Engineer: The target is N(6)-L-threonylcarbamoyladenine synthase from Pseudomonadota, possibly just one domain of it.

Target sequence: MKILAFDTCFDGCSVCVAELRDNSVVALSSRMERFETGHAERLIPMIGETMEEARVAFGDLDRIAVTVGPGTFTGTRIGIAAARSLALATSAPTVGVSSLAVMAEVAGRTIDAEMLAVVTDARRGEVYAQLFSGRGGRNAYSEPLLLPIDDAARLGGRGAIVFVGSGAAAVAEAAVRHGRAARAALPDLLPDAVALASIAAGLEASDAPLAPFYLRPPDAKPQDKAIARV

Starting nanobody, numbered sequentially: QVQLVEYGGGSVQAGGYLRLSCVASGSTSGIDAMGWYRQAPGKERELVASITTGGSTNYADSVKGRFTISRDNAKNTVYLQMNSLKPEDTAVYYCAAASYITGRREYWGQGTQVTVSS

Predicted structure:
């Protein structure tokens, strides 16, 4: 199985071409570039460069994986639009994954914690947040959420926690002020397309259209239709 | 695709008990939560109880203390123990499953009828 994976949700762009071999994902090529703007102009050239380095033709792809948010409105839409266009051109099925789950998978490579929350700055004193148990992005306790910093500091109750991402310092400081055992790590964490490919290899391709995680009110009200909450 | 099959529905007198089970099959590795919804005639479908793969539970206020949700991860099965049943618990009970990492992917069973006679 050959997988093309990419992310444009935050302050950068990441692309990976990977192969699934005997239950493990092997990155054939990958690129990651940090920048605040220019995602639309950079993504397609990066995909072409990464495919060429991997010596994989677009017709050889079995799956296209993309992050579907949370993230910037423009950045998230660029990635989804590219995945839809490539799926149409190649007939490869798509997999959409939470950007925060991909970040949790990256964090699990270096952080050994029983409870981990990914928290990214969403401006206006708020963060995008998702709670994970164990090591990596595959064991989520919550959907992606948009929370005030003080509410994010209470995620997962009163137990010890590690916060990762661009909002981690602020959230951990608030958690410590409330008497919780908490620390911040990985302030520059971004979604990594190698981690995205790893998660996507374990998921089935969806027949449903790719749908972004839009977390700004009032679009958040369908939460009471969720199957479970922590 | 994930397939959900409910078992254990039926008729019981008020004050009685039932145990529902839901077996998940297919591509279950992406499921983060399973639970039960119910729909009485002329009413909207409502959450009854849910459980995450990590064991965290949530209950509707109307069933707290009477109903218990549990899961067997090895069997991909979720159970609903329903005690002290009341006529107002009469509904079709649906098993549901969700992924937290792939967006709003929801899977539904066919439903099983629960009838509580006074």
């Amino acid at each position: 199985m050959k997988i093309l994976a990419f992310d444009t949700c935050f302050d950068g762009c990441s692309v990976c071409v990977a192969e699934l071999r005997d239950n493990s994902v092997v990155a054939l090529s990958s690129r990651m570039e940090r920048f605040e703007t220019g995602h639309a102009e950079r993504l397609i050239p990066m995909i072409g460069e990464t495919m060429e380095e991997a010596r994989v033709a677009f017709g050889d792809l079995d799956r296209i994986a993309v992050t579907v948010g949370p993230g910037t409105f423009t950045g998230t839409r660029i990635g989804i639009a590219a995945a839809r266009s490539l799926a149409l051109a190649t007939s490869a099925p798509t997999v959409g994954v939470s950007s925060l789950a991909v970040m949790a998978e990256v964090a699990g490579r270096t952080i050994d914690a029983e409870m981990l929350a990914v928290v990214t700055d969403a401006r206006r004193g708020e963060v995008y947040a998702q709670l994970f148990s164990g090591r990596g992005g595959r064991n989520a306790y919550s959907e992606p959420l948009l929370l005030p910093i003080d509410d994010a500091a209470r995620l997962g109750g009163r137990g010890a926690i590690v916060f990762v991402g661009s909002g981690a310092a602020a959230v951990a400081e608030a958690a410590v002020r409330h008497g919780r055992a908490a620390r911040a790590a990985l302030p520059d964490l971004l979604p990594d397309a190698v981690a995205l490919a790893s998660i996507a290899a374990g998921l089935e391709a969806s027949d449903a259209p790719l749908a972004p995680f839009y977390l700004r009110p009032p679009d958040a009200k369908p939460q009471d239709k969720a199957i479970a909450r922590v | 695709q994930v397939q959900l099959v409910e078992y254990g529905g039926g008729s019981v007198q008020a004050g009685g008990y039932l145990r529902l089970s839901c077996v998940a099959s297919g591509s279950t590795s992406g499921i983060d939560a399973m639970g039960w919804y119910r729909q009485a005639p002329g009413k909207e479908r409502e959450l009854v109880a849910s459980i995450t793969t990590g064991g965290s539970t949530n209950y509707a206020d109307s069933v707290k203390g009477r109903f218990t949700i549990s899961r067997d991860n090895a069997k991909n099965t979720v159970y609903l123990q329903m005690n002290s049943l009341k006529p107002e618990d009469t509904a079709v009970y649906y098993c549901a499953a969700a992924s937290y990492i792939t967006g709003r992917r929801e899977y539904w069973g066919q439903g099983t009828q629960v009838t509580v006679s006074s």

Analyst: Every structure and effect here comes from computational prediction rather than measurement.

Engineer: Does the mutant with D32R, Y100N and R104S hold the target more tightly?

Analyst: Seemingly not; its predicted grip loosens. In the template, our running best, CDR3's Tyr100 lies against target residues Ala140 to Glu143 and Ala228, with hydrogen bonds to Gln130 and Ala228. Asparagine probably covers too little of that surface, though the other edits may contribute. The mutant has no reliable placement, so its contacts are unknown.

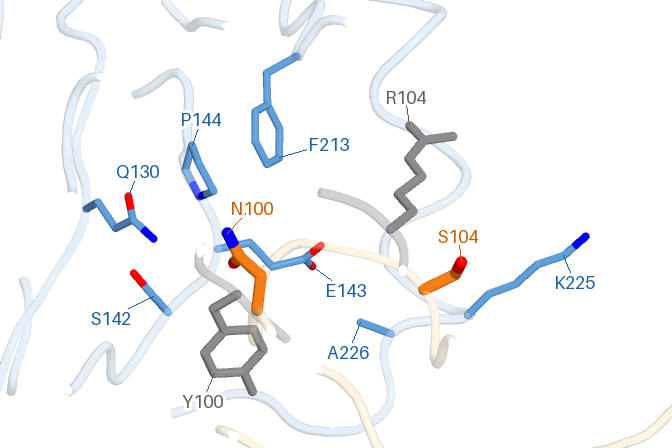
Y100N and R104S overlaid on the template pose near target Ser142 and Phe213, with old side chains gray, new ones orange and target residues blue. Throughout, dashed lines are the polar contacts of just the one model drawn; some don't hold up in repeat predictions, and the text doesn't count them.

Engineer: Are G35L, S50F and G54S tolerated without loss of affinity?

Analyst: No, predicted affinity falls and the pose is uncertain. Binder Ser50 grazes target Ile227 to Arg229, Gly54 brushes target Tyr141, and Gly35 makes no lasting contact. All three gain bulk, so crowding is plausible.

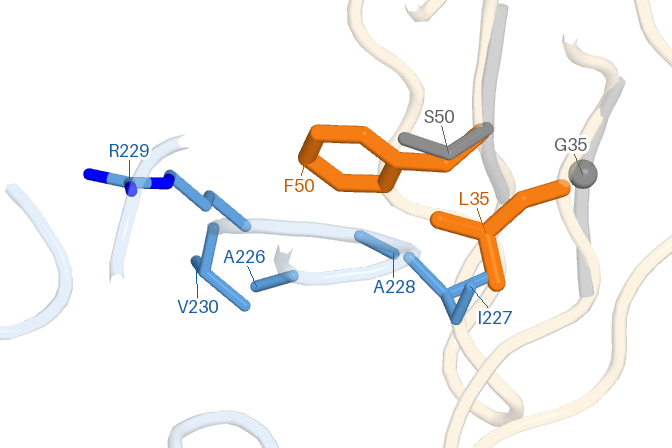
S50F and G35L on the template pose, near target Ile227 to Arg229.

Engineer: Would you keep or drop the mutant with A33V, S56G and G103N?

Analyst: Drop it; modelled binding suffers, with no dependable pose. Binder Ala33 skims target Ile227 and Ala228, Gly103 skims target Phe213, and Ser56 stays clear. The two close spots may lack room for larger side chains.

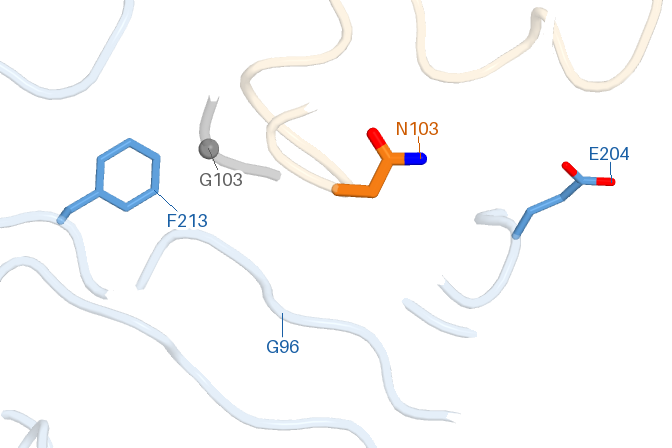
G103N on the template pose, near target Gly96 and Phe213.

Engineer: Could S56G, A98V and Y100Q cost the binder some grip?

Analyst: Yes, the computed grip loosens, and the placement is doubtful. Glutamine lacks the broad ring that binder Tyr100 lays on the target. Valine also adds a branch where binder Ala98 just reaches target Ile227, so either could matter.

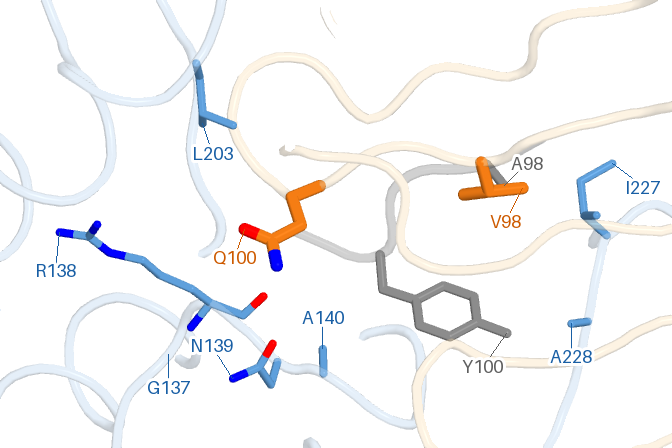
Y100Q and A98V on the template pose, near target Ala140 and Ile227.

Engineer: Do G103N and E106T, both in CDR3, give a tighter hold?

Analyst: Apparently not; the predicted hold weakens, without a clear pose. Binder Glu106 has no steady partner on the target and Gly103 only a faint one, so contacts explain little. The loop may need glycine's backbone freedom.

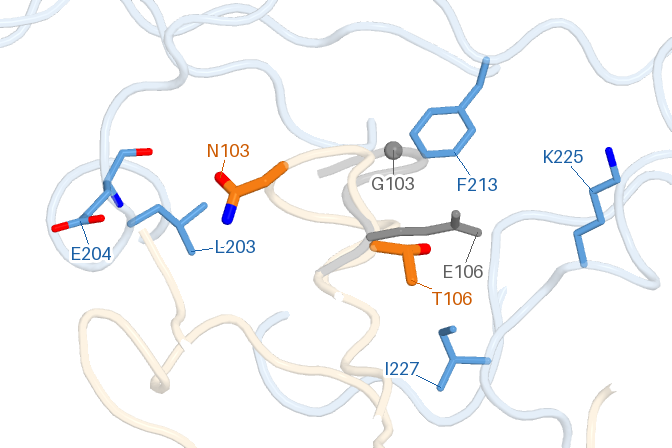
G103N and E106T on the template pose, near target Phe213 and Ile227.

Engineer: Can the binder take D32L and I51W without losing affinity?

Analyst: No, affinity is expected to drop, and no convincing complex forms. Binder Asp32 lightly touches target Arg138 and Ala140, so leucine may forfeit a weak charge attraction. Binder Ile51 grazes target Ala228, but this position usually faces the nanobody's core, where tryptophan could fit poorly.

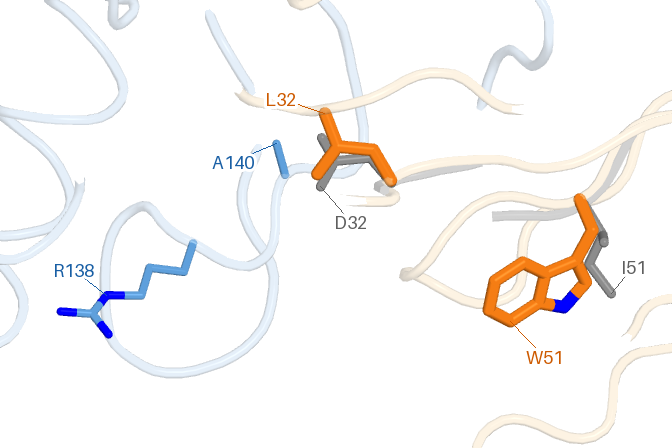
D32L and I51W on the template pose, near target Arg138 and Ala140.

Engineer: Keep or drop A33F with N58G and R105G?

Analyst: Drop it; predicted binding worsens and the pose is unresolved. Phenylalanine may be too large for binder Ala33's place beside target Ile227. Binder Asn58 and Arg105 make no regular contact, but glycines there could loosen the loops.

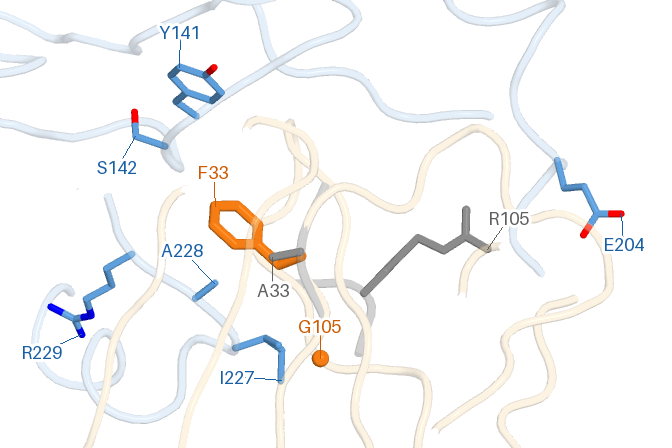
A33F and R105G on the template pose, near target Tyr141 and Ile227.

Engineer: Might D32N, S56G and Y100M weaken the grip?

Analyst: Yes, the modelled grip slackens, leaving no trustworthy pose. Methionine is hydrophobic, but has neither the flat face of binder Tyr100 nor its hydroxyl. D32N also removes a negative charge near target Arg138.

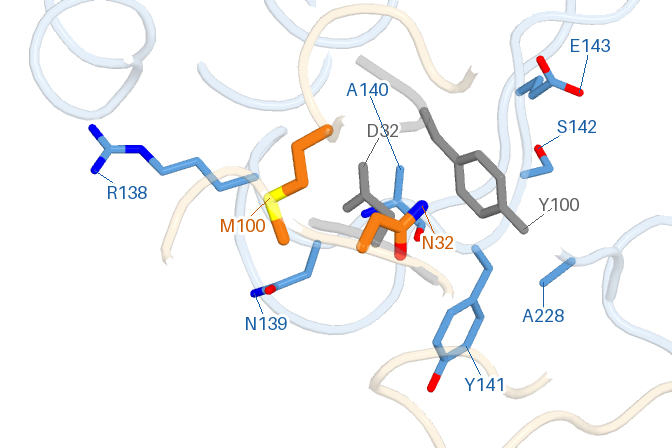
Y100M and D32N on the template pose, near target Arg138 to Glu143.

Engineer: Does the mutant with D32A, N58R and R104A hold on more firmly?

Analyst: Seemingly not; predicted binding weakens, with an uncertain placement. Of the three original binder residues, only Asp32 reaches the target, and only faintly. The contacts don't explain this loss.

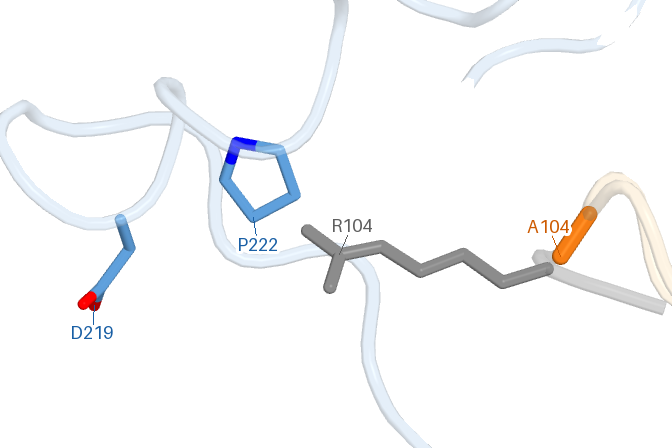
R104A on the template pose, near target Asp219 and Pro222.

Engineer: Are S50T and Y100I tolerated?

Analyst: No, computed affinity declines and the docking is unreliable. S50T adds just a methyl near target Ile227, while Y100I swaps a ring for a short, branched chain. That is further reason to suspect binder position 100 needs an aromatic, though no mutant isolates it.

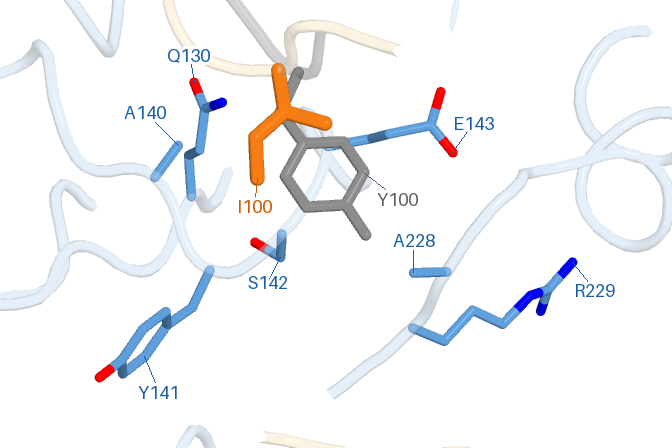
Y100I on the template pose, near target Ala140 to Glu143.

Engineer: Would you keep A33I with S56A?

Analyst: I would drop it; expected binding suffers, and the pose is in doubt. Binder Ser56 has no stable contact to lose. Isoleucine, like valine and phenylalanine, may crowd binder position 33 against target Ile227 and Ala228.

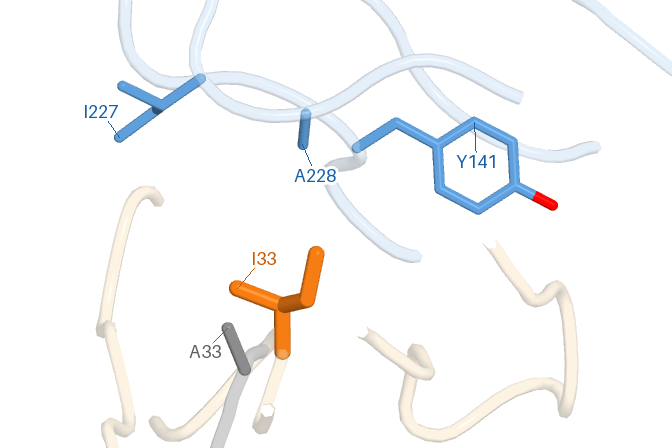
A33I near target Tyr141, Ile227 and Ala228.

Engineer: Could A96T and I101L cost any grip?

Analyst: Yes, the predicted grip loosens, with no settled pose. Binder Ile101 nestles against target Ala101 and Leu203 and forms a backbone hydrogen bond with target Ser98. Leucine branches differently and may fit less well. Binder Ala96 sits away from the interface, but threonine could disturb the base of CDR3.

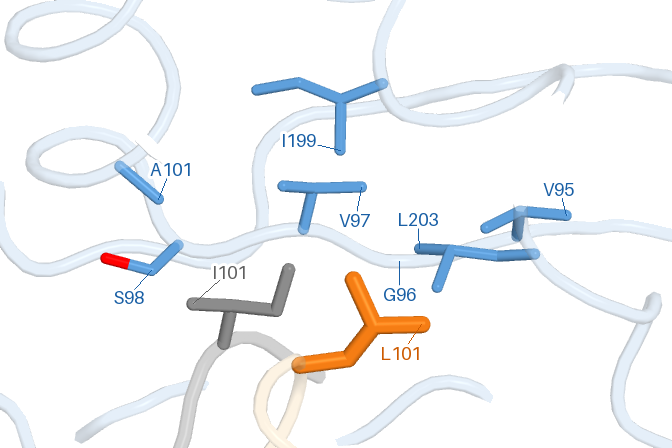
I101L on the template pose, near target Ser98, Ala101 and Leu203.

Engineer: Do G54K and T102Q make the binder hold on more tightly?

Analyst: Seemingly yes; predicted binding improves, and this becomes the template. Binder Lys54 rests against target Tyr141, which glycine only brushed. Binder Gln102 keeps threonine's contact with target Leu203 and adds a hydrogen bond to the backbone of target Glu204, plausibly through its longer reach. Elsewhere, binder Gln1 bonds to target Ser206, and binder Gly103 pairs backbones with target Gly96. Neither edit can take sole credit.

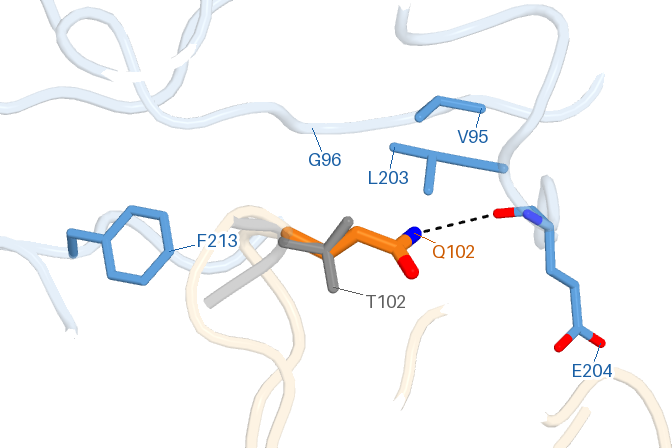
T102Q near target Gly96, Leu203 and Glu204.

Engineer: Are K54W, Q102M and R104W tolerated without loss of affinity?

Analyst: No, predicted affinity drops sharply and no credible pose remains. In the template, binder Arg104 now hydrogen-bonds to target Ser206 and lies against target Ala208. Replacing it and Gln102 removes two side chains that make polar links, a likely cost. Tryptophan may also be too bulky at binder position 54.

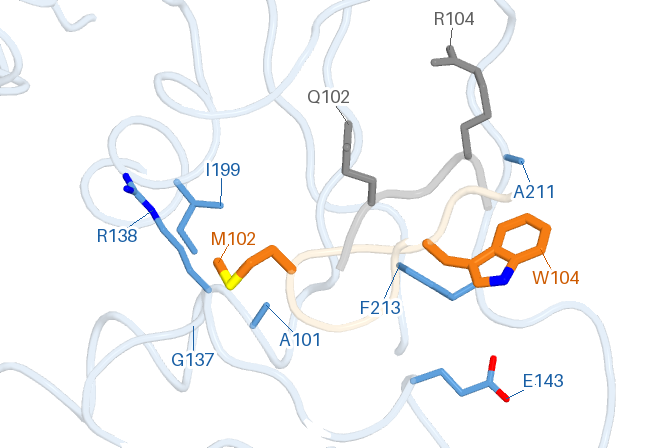
R104W and Q102M on the template pose, near target Ile199 and Phe213.

Engineer: Would you keep or drop K54G, S56G and Y100W?

Analyst: Keep it; predicted binding improves greatly, so the template changes. The pose shifts. Binder Trp100 still covers target Ala140, Ser142 and Glu143 and now reaches Pro144, though tyrosine's contact with Tyr141 and backbone bond to Gln130 go. In CDR2, Gly54 trades lysine's packing for backbone hydrogen bonds to target Ser133 and Ala140, Thr52 bonds to the backbone of target Ala140 and Tyr141, and Gly56 brushes that tyrosine. Binder Ser29 regains a bond to target Gly202, while the Gln1–Ser206 and Gly103–Gly96 binder–target links disappear.

The starting design had Gly54 without those bonds, and S56G also appears in weaker mutants. I infer that the larger ring and a flexible CDR2 may work together.

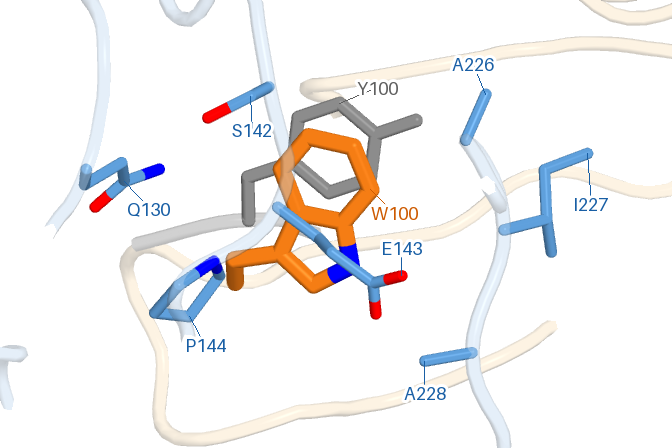
Y100W near target Ser142, Glu143 and Pro144.

Engineer: Which design is best overall?

Analyst: That last mutant, carrying S56G, Y100W and T102Q relative to the start. It is predicted to bind far better, though its interface is only moderately certain.

Final sequence: QVQLVEYGGGSVQAGGYLRLSCVASGSTSGIDAMGWYRQAPGKERELVASITTGGGTNYADSVKGRFTISRDNAKNTVYLQMNSLKPEDTAVYYCAAASWIQGRREYWGQGTQVTVSS

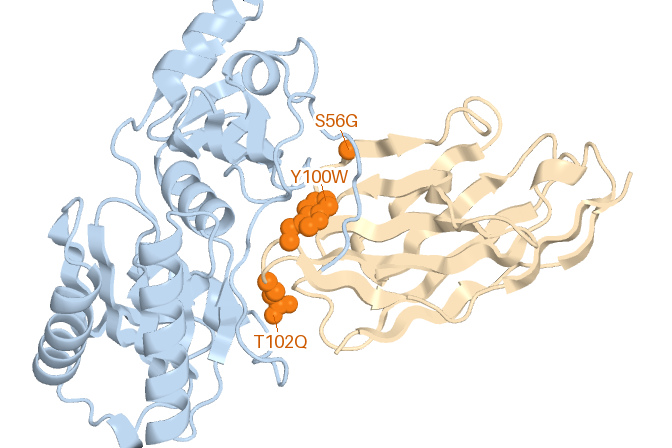
The final complex, with the target pale blue, the binder pale orange and side chains that differ from the start as orange spheres.

Engineer: What does this target want from a binder?

Analyst: The predictions favor a broad aromatic at binder position 100, against the target's Ala140 to Pro144 loop, with CDR2's Thr52 and Gly54 hydrogen-bonding to that loop's backbone. In CDR3, Ile101 supplies a branched hydrophobe against target Ala101 and Ile199, plus a backbone bond to target Ser98. Binder Gln102 and Arg104 lay long side chains on target Leu203 and Phe213. Polar binder residues Gln1, Ser27 and Ser29 hold target Glu204 and Gly202, while binder Tyr37, Ser50 and Ala98 surround target Ile227.

The predictions argue against non-aromatic residues at binder position 100, added bulk at 33, 50, 98 or 103, and replacing Asp32 or Ile101. Every mutant combines edits, so each of these preferences remains an inference.